Shaping a minibinder against a DUF3757 protein

Let us begin with a methionine, sitting just past the end of an exposed strand. It belongs to our target, a DUF3757 domain-containing protein from Enterobacteriaceae, and close by lies a helix bearing a tyrosine and several acidic side chains.

Here is the target: MLWSKALLLSAGLLLSVTGAQATVTLCPQYPTSQDKTHALDDASLFVGPPEALVDLMPDNDRDTVWTLADYQDEAKKSKTALYFVCLYKNTKQTVNLIVPATAKKCSVTYDKNSKLIAACE

And here is our starting binder, 66 residues long: GERTLRLRYRDDDGRAIPLTIRYDPDDDSDVEIESPAGTVTMSRADFDALLERSPGLFAFLRRLIQ

Predicted structure:
């Protein structure tokens, strides 16, 4: 009984440590916190886990923005999720993020300091 | 209502081939697939079968863009 409660507390602690990720899905600036030689370079969006030569295009060619409504419906029909894949300079290493079913938009933009921001919300 | 899927297929040469797929999930109307080579129309059943079979969809997309 105490071990079962400890497992729940451990799961809760993990959720508490990562709770900031529940509402905004954000690509980290580097693939690991210990190696800052491979800065965030791009992101791609997929219906389901990224394993094919086919990804989702942004809404238009003027900016890198995906409106998610149709893709979320397709993911739900296919019993999967959208995946946002963070890409980094000079490495094949990626960070694969599961996009919450409530998210309405993903984007890749530059902030005021010319830092790349890749996020879904 | 009509759903639009905007896809990018990368061929063996690394070229990015845009595809737009239009269909109505609430209707049995045909699916329209638009590519640089033109527009192809297929039955909803054929399209669903291709989406469920990863190798079939890949082979179909490759032949379509040639």

Every structure and effect I describe is computed, and none has been confirmed by experiment.

The binder's first strand pairs with the target from Leu53 to that methionine, Met57, while binder Arg3 forms salt bridges with target Asp73 and Glu74. We compare each variant with the parent sequence, meaning the best design so far. Residues belong to the binder unless I assign them to the target.

Variant 1. We start with R3A/R6L/L7F/R44K. Arg3 meets the acidic helix, Arg6 hydrogen-bonds to the backbone of target Pro58, Leu7 rests on target Leu56, and Arg44 sits near target Lys77. Predicted binding suffers badly, and no reliable complex emerges. Lost polar contacts may be responsible, but we cannot single out one mutation.

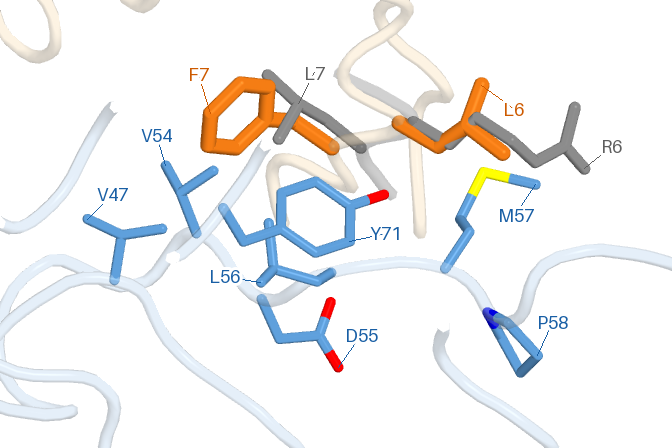
R6L and L7F near target Leu56, Met57 and Pro58, with old side chains gray, new ones orange and target residues blue. In every panel, a dashed line is a polar contact in that particular model; the text goes by what most predictions agree on, which may be fewer bonds.

Variant 2. R3M/R6Q/R10Y/L61V replaces Arg3 and Arg6 again, along with Arg10, whose backbone pairs with target Leu53, and Leu61, which grazes target Val54. With these in place, predicted binding falls steeply, and the binder's placement is uncertain. Shedding so much positive charge plausibly suits this acidic site poorly.

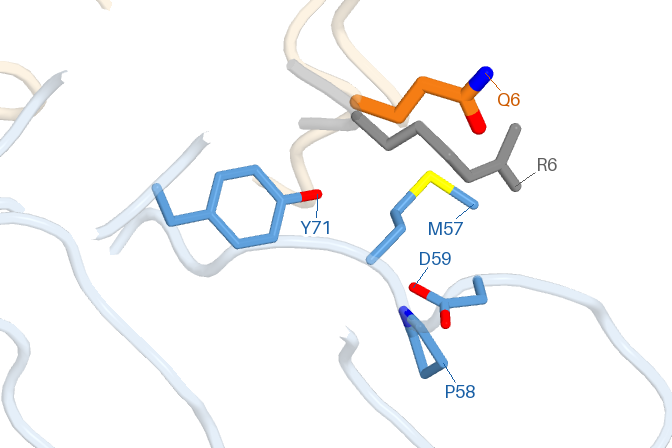
R6Q beside target Met57, Pro58, Asp59 and Tyr71.

Variant 3. L7Y changes only the first-strand leucine lying against target Leu56. The predicted effect on binding is an improvement. Tyr7 touches target Val54 and Tyr71 as well as Leu56, so its larger ring probably covers this hydrophobic patch more fully, outweighing contacts lost at Thr4 and Pro18. We carry L7Y forward.

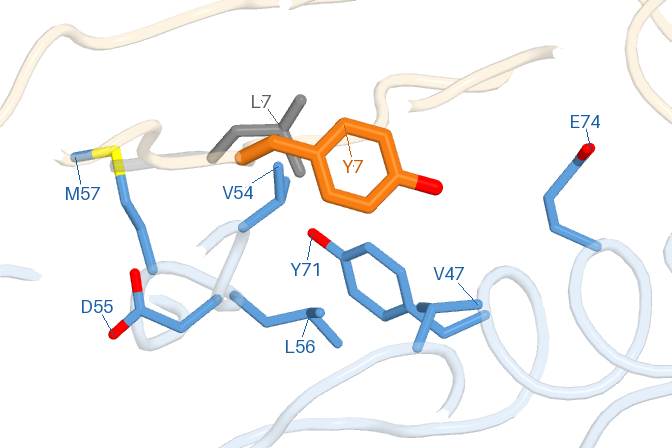
L7Y among target Val54, Leu56 and Tyr71.

Variant 4. R6Y/Y7L/D12P/I65L alters Arg6, beside target Met57, restores the leucine we just replaced, and changes two residues with no steady target contact. Here the mutations sharply lower predicted binding. There is no trustworthy complex to inspect, though I suspect the two strand positions, since both touched the target.

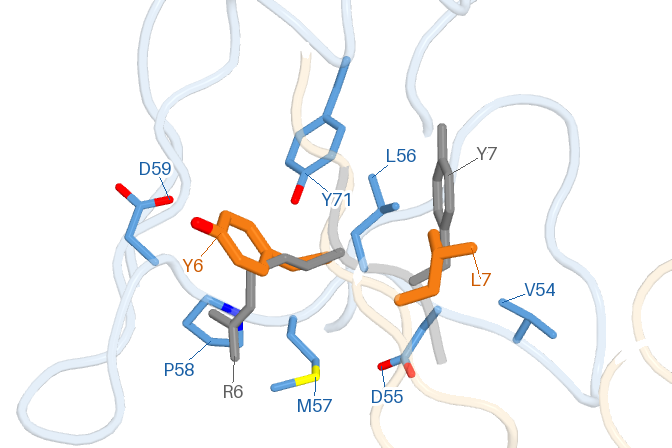
R6Y and Y7L near target Val54, Leu56, Met57 and Tyr71.

Variant 5. E52A removes a glutamate in the first helix that just brushes target Lys77. Modelled binding suffers. Ala52 makes no lasting contact, and Tyr7 loses touch with target Tyr71. A weak charge attraction might help in this parent sequence, but so marginal a contact is a thin explanation.

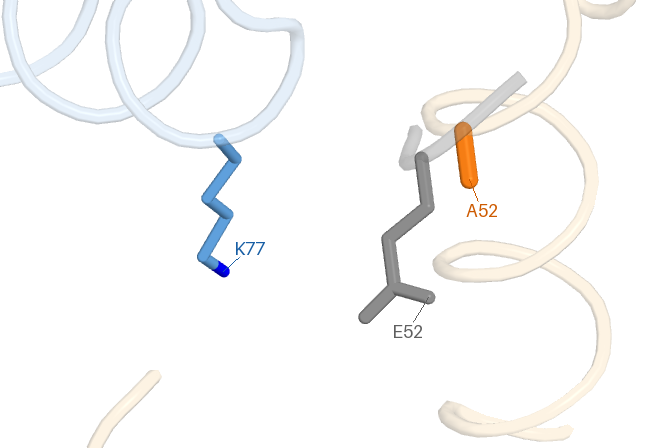
E52A near target Lys77.

Variant 6. D13A/L19F/D27S/S54L changes two loop residues, one in the second strand and one in the second helix, none in steady contact with the target. With these in place, predicted binding rises. Leu54 now lies against target Val47, while Leu51 gains contact with target Glu74 and Phe58 with target Ala52. Added hydrophobic packing by Leu54 is a reasonable guess, although no variant isolates it. All four mutations join the parent sequence.

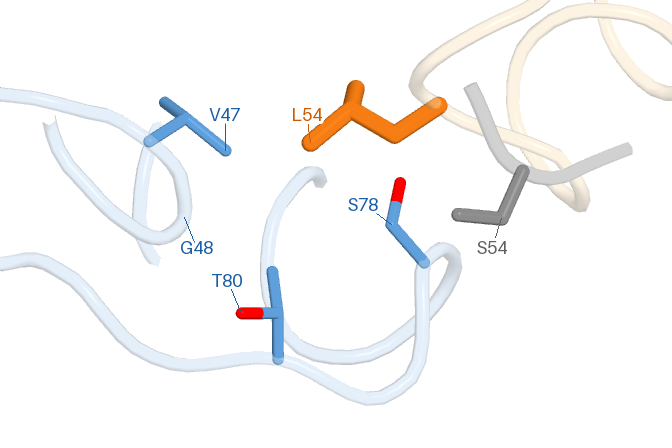
S54L near target Val47 and Ser78, with the old binder laid onto the new pose.

Variant 7. F58Q replaces the second-helix phenylalanine that covers target Ala52 and Val54. The computed effect on binding is a reduction. Gln58 keeps only the alanine contact, and Leu51 parts from target Glu74 and Lys77. A polar amide is probably a poor substitute for a ring on this nonpolar surface.

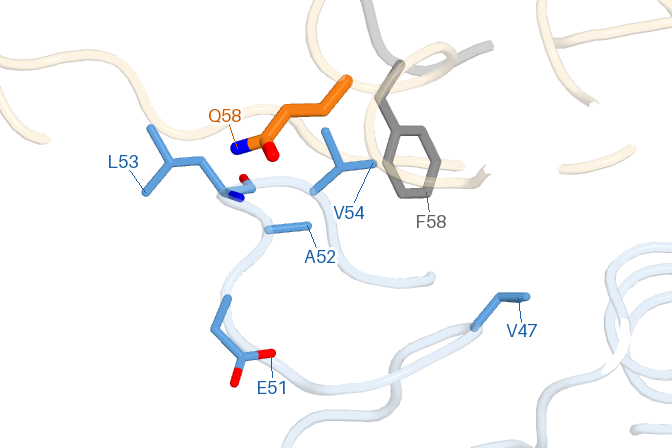
F58Q beside target Ala52 and Val54.

Variant 8. E52A returns in the updated parent sequence, where Glu52 lightly touches target Lys77 and Ser78. Here it keeps predicted binding about steady, and we retain Glu52. Alanine brushes the same residues, so whatever the glutamate offers seems to depend on its surroundings.

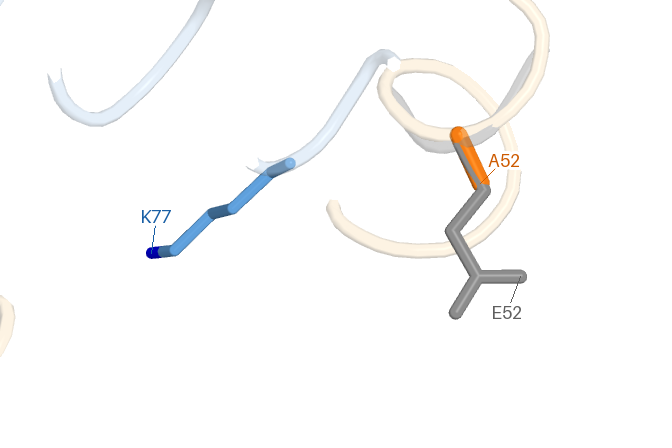
E52A alongside target Lys77.

Variant 9. Y23H changes a second-strand tyrosine that hydrogen-bonds to target Glu74. Binding is predicted to suffer. Histidine still makes that bond, while Phe19 gains contact with target Val54 and Leu51 loses target Lys77. The shorter side chain may shift the fit, but the contacts give no clear answer.

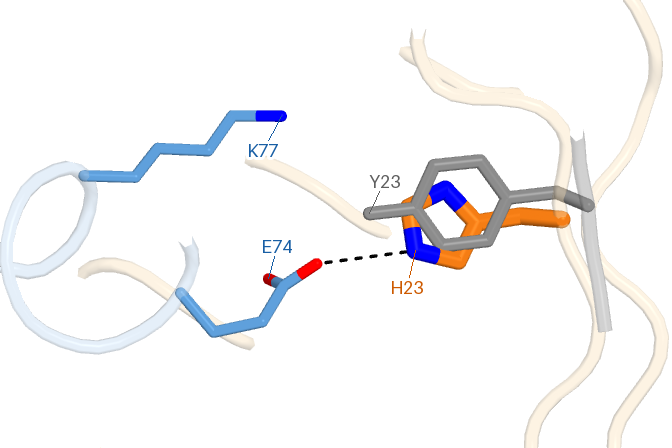
Y23H near target Glu74 and Lys77.

Variant 10. Now take R6N alone. Arg6 lies on target Met57, bonds through its backbone to target Met57 and Tyr71, and reaches with its side chain to the backbone of target Pro58 and Asp59. With asparagine in place, predicted binding falls. The hydrogen bonds to Pro58 and Asp59 disappear while the rest remain, suggesting that asparagine is too short to reach that target loop.

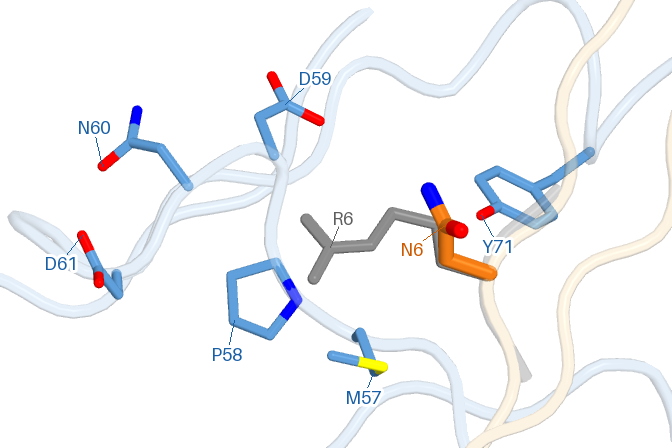
R6N beside target Met57, Pro58, Asp59 and Tyr71.

Variant 11. R6V swaps the same loop-binding arginine for a branched residue common in strands. The expected effect on binding, judged against the parent sequence, is a reduction. The binder sits differently, with Val6 pairing with target Asp55 and Met57 and touching target Leu56. A preference for strands apparently cannot replace arginine's side-chain hydrogen bonds.

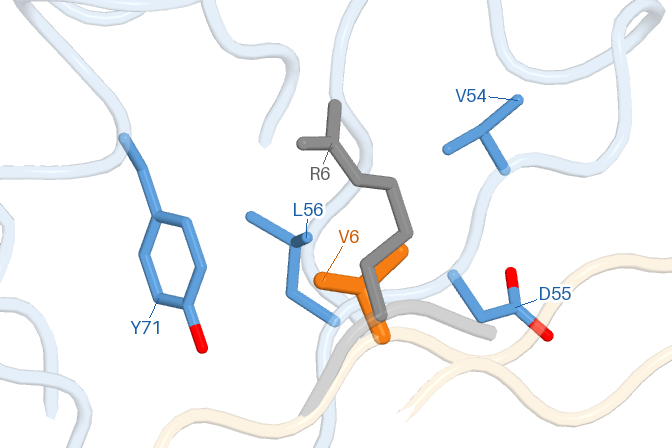
R6V near target Asp55 and Leu56, with the old binder laid onto the new pose.

Variant 12. L5M changes the first-strand leucine nestled against target Asp70, Tyr71 and Glu74. Here the mutation lowers modelled binding. Met5 keeps the latter two contacts but misses the first, and Tyr9 loses target Leu53. Leucine's branched shape may fit this helix better than a flexible chain of similar greasiness.

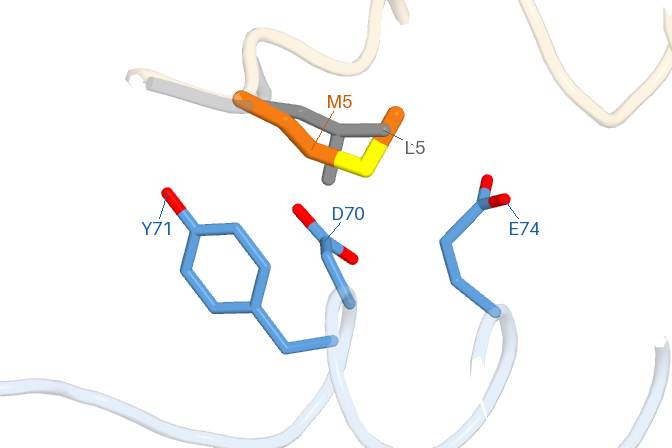
L5M against target Asp70, Tyr71 and Glu74.

Variant 13. R6Q/R8Y/L54P/F58R alters Arg6 at the target loop, Arg8 with its salt bridge to target Asp55, and Leu54 and Phe58 on the nonpolar patch. Predicted binding suffers severely, leaving no dependable arrangement. Lost polar bonds, proline in a helix and charge on a hydrophobic surface could each contribute.

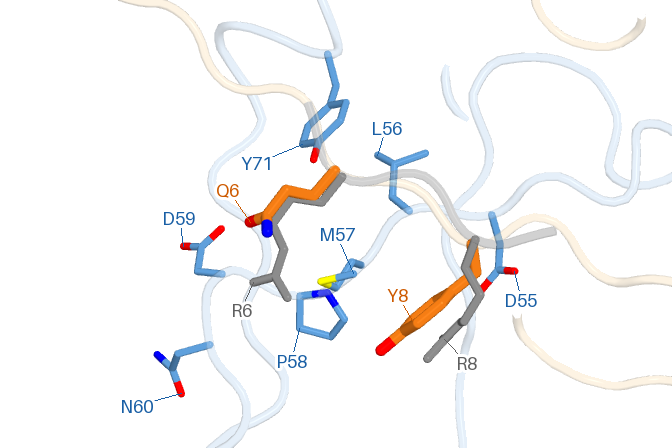
R6Q and R8Y near target Asp55, Met57 and Asp59.

Variant 14. G56L replaces a second-helix glycine that has no steady contact with the target. With leucine in place, predicted binding rises. Leu56 makes no steady contact either, so the interface does not explain this. Leucine favors helices more than glycine does, and may brace the segment carrying Leu54 and Phe58. We carry it forward.

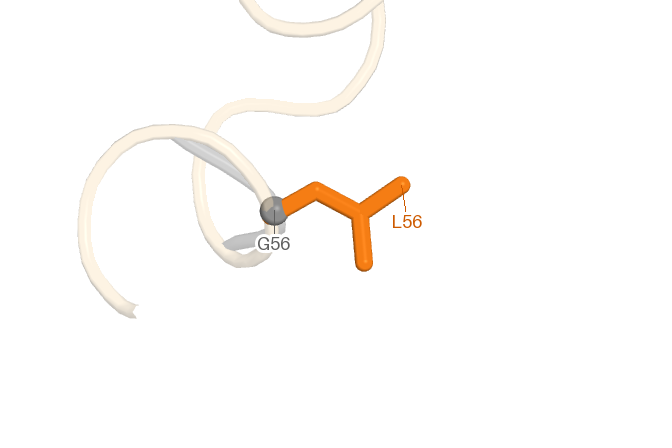
G56L, with no target residue close enough to be drawn.

Variant 15. R44A removes a positive charge in the first helix, close to the similarly charged target Lys77. The predicted effect on binding is a reduction. Ala44 has no stable target contact, Leu5 loses target Asp70, and Arg62 gains a hydrogen bond to the backbone of target Ala52. Perhaps Arg44 supports the binder's own structure enough to outweigh any repulsion.

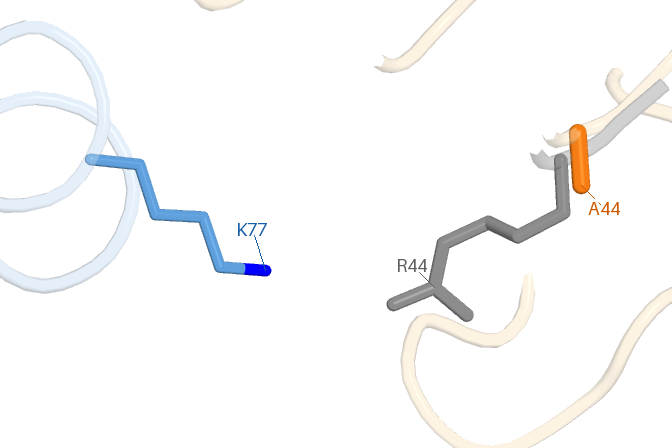
R44A near target Lys77.

Variant 16. R6F/Y7H/E52D/F58I changes Arg6 at the target loop, Tyr7 on target Val54 and Leu56, the peripheral Glu52, and Phe58 on target Ala52 and Val54. Here the mutations greatly lower computed binding, and the binder finds no convincing position. Disturbing polar and aromatic contacts together is a likely cause.

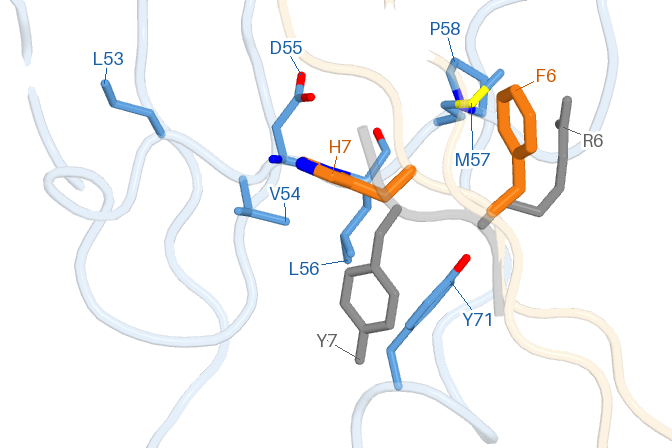
R6F and Y7H near target Val54, Leu56 and Met57, with the variant laid onto the earlier design's pose.

Variant 17. F58Q returns, now alongside Leu56, again removing the ring from target Ala52 and Val54. Predicted binding suffers heavily. Gln58 hydrogen-bonds to the backbone of target Ala52, and Tyr7, Phe19 and Leu54 gain contacts, but Leu51 loses target Glu74, Lys77 and Ser78. Both F58Q variants thus suggest that the ring helps seat the neighboring binder helix.

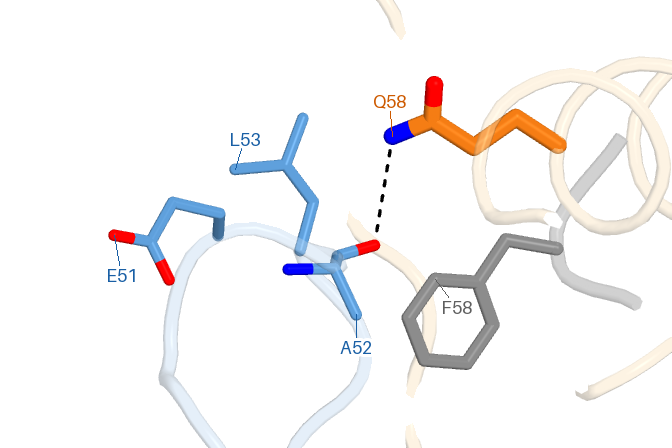
F58Q near target Glu51, Ala52 and Leu53, with the old binder laid onto the new pose.

Variant 18. R6N/R10K/E52D/F58V shortens Arg6 at the target loop, Arg10, now salt-bridged to target Asp55, Glu52 near target Lys77, and Phe58 on the nonpolar patch. With these in place, predicted binding falls a long way, and no credible complex forms. That fits the single mutations at positions 6 and 58, though we cannot apportion the loss.

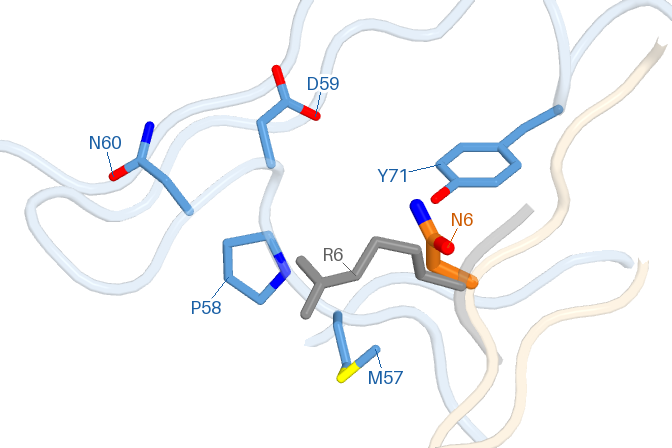
R6N with target Met57, Pro58, Asp59 and Tyr71.

Our best design is therefore variant 14, carrying L7Y/D13A/L19F/D27S/S54L/G56L. Its interface is confidently modelled, and its predicted binding is far better than at the start.

Here is its sequence: GERTLRYRYRDDAGRAIPFTIRYDPDSDSDVEIESPAGTVTMSRADFDALLERLPLLFAFLRRLIQ

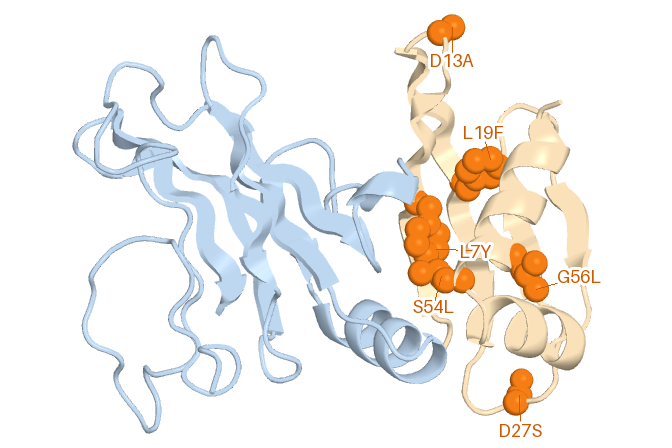
The final complex, with the target pale blue, the binder pale orange and side chains that differ from the start as orange spheres.

So what does this target want? The predictions favor a binder strand paired with target Leu53, Asp55 and Met57, with long, positive side chains along it. Arg6 has the clearest support, reaching the backbone of target Pro58 and Asp59. Arg3 meets the acidic helix, and Arg8 and Arg10 meet target Asp55, although none of these three is tested alone.

For packing, the predictions favor branched Leu5 against the target helix, aromatic Tyr7 over target Val54 and Leu56, and Phe58 over target Ala52 and Val54. Tyr9, Leu51 and Leu54 extend that surface, while tyrosine is preferred to histidine at position 23, opposite target Glu74. Away from the contact, leucine is preferred to glycine at position 56.

They argue against shortening Arg6, making position 58 polar, or replacing several interface residues at once. They also favor keeping Arg44, even though its charge sits beside a target lysine.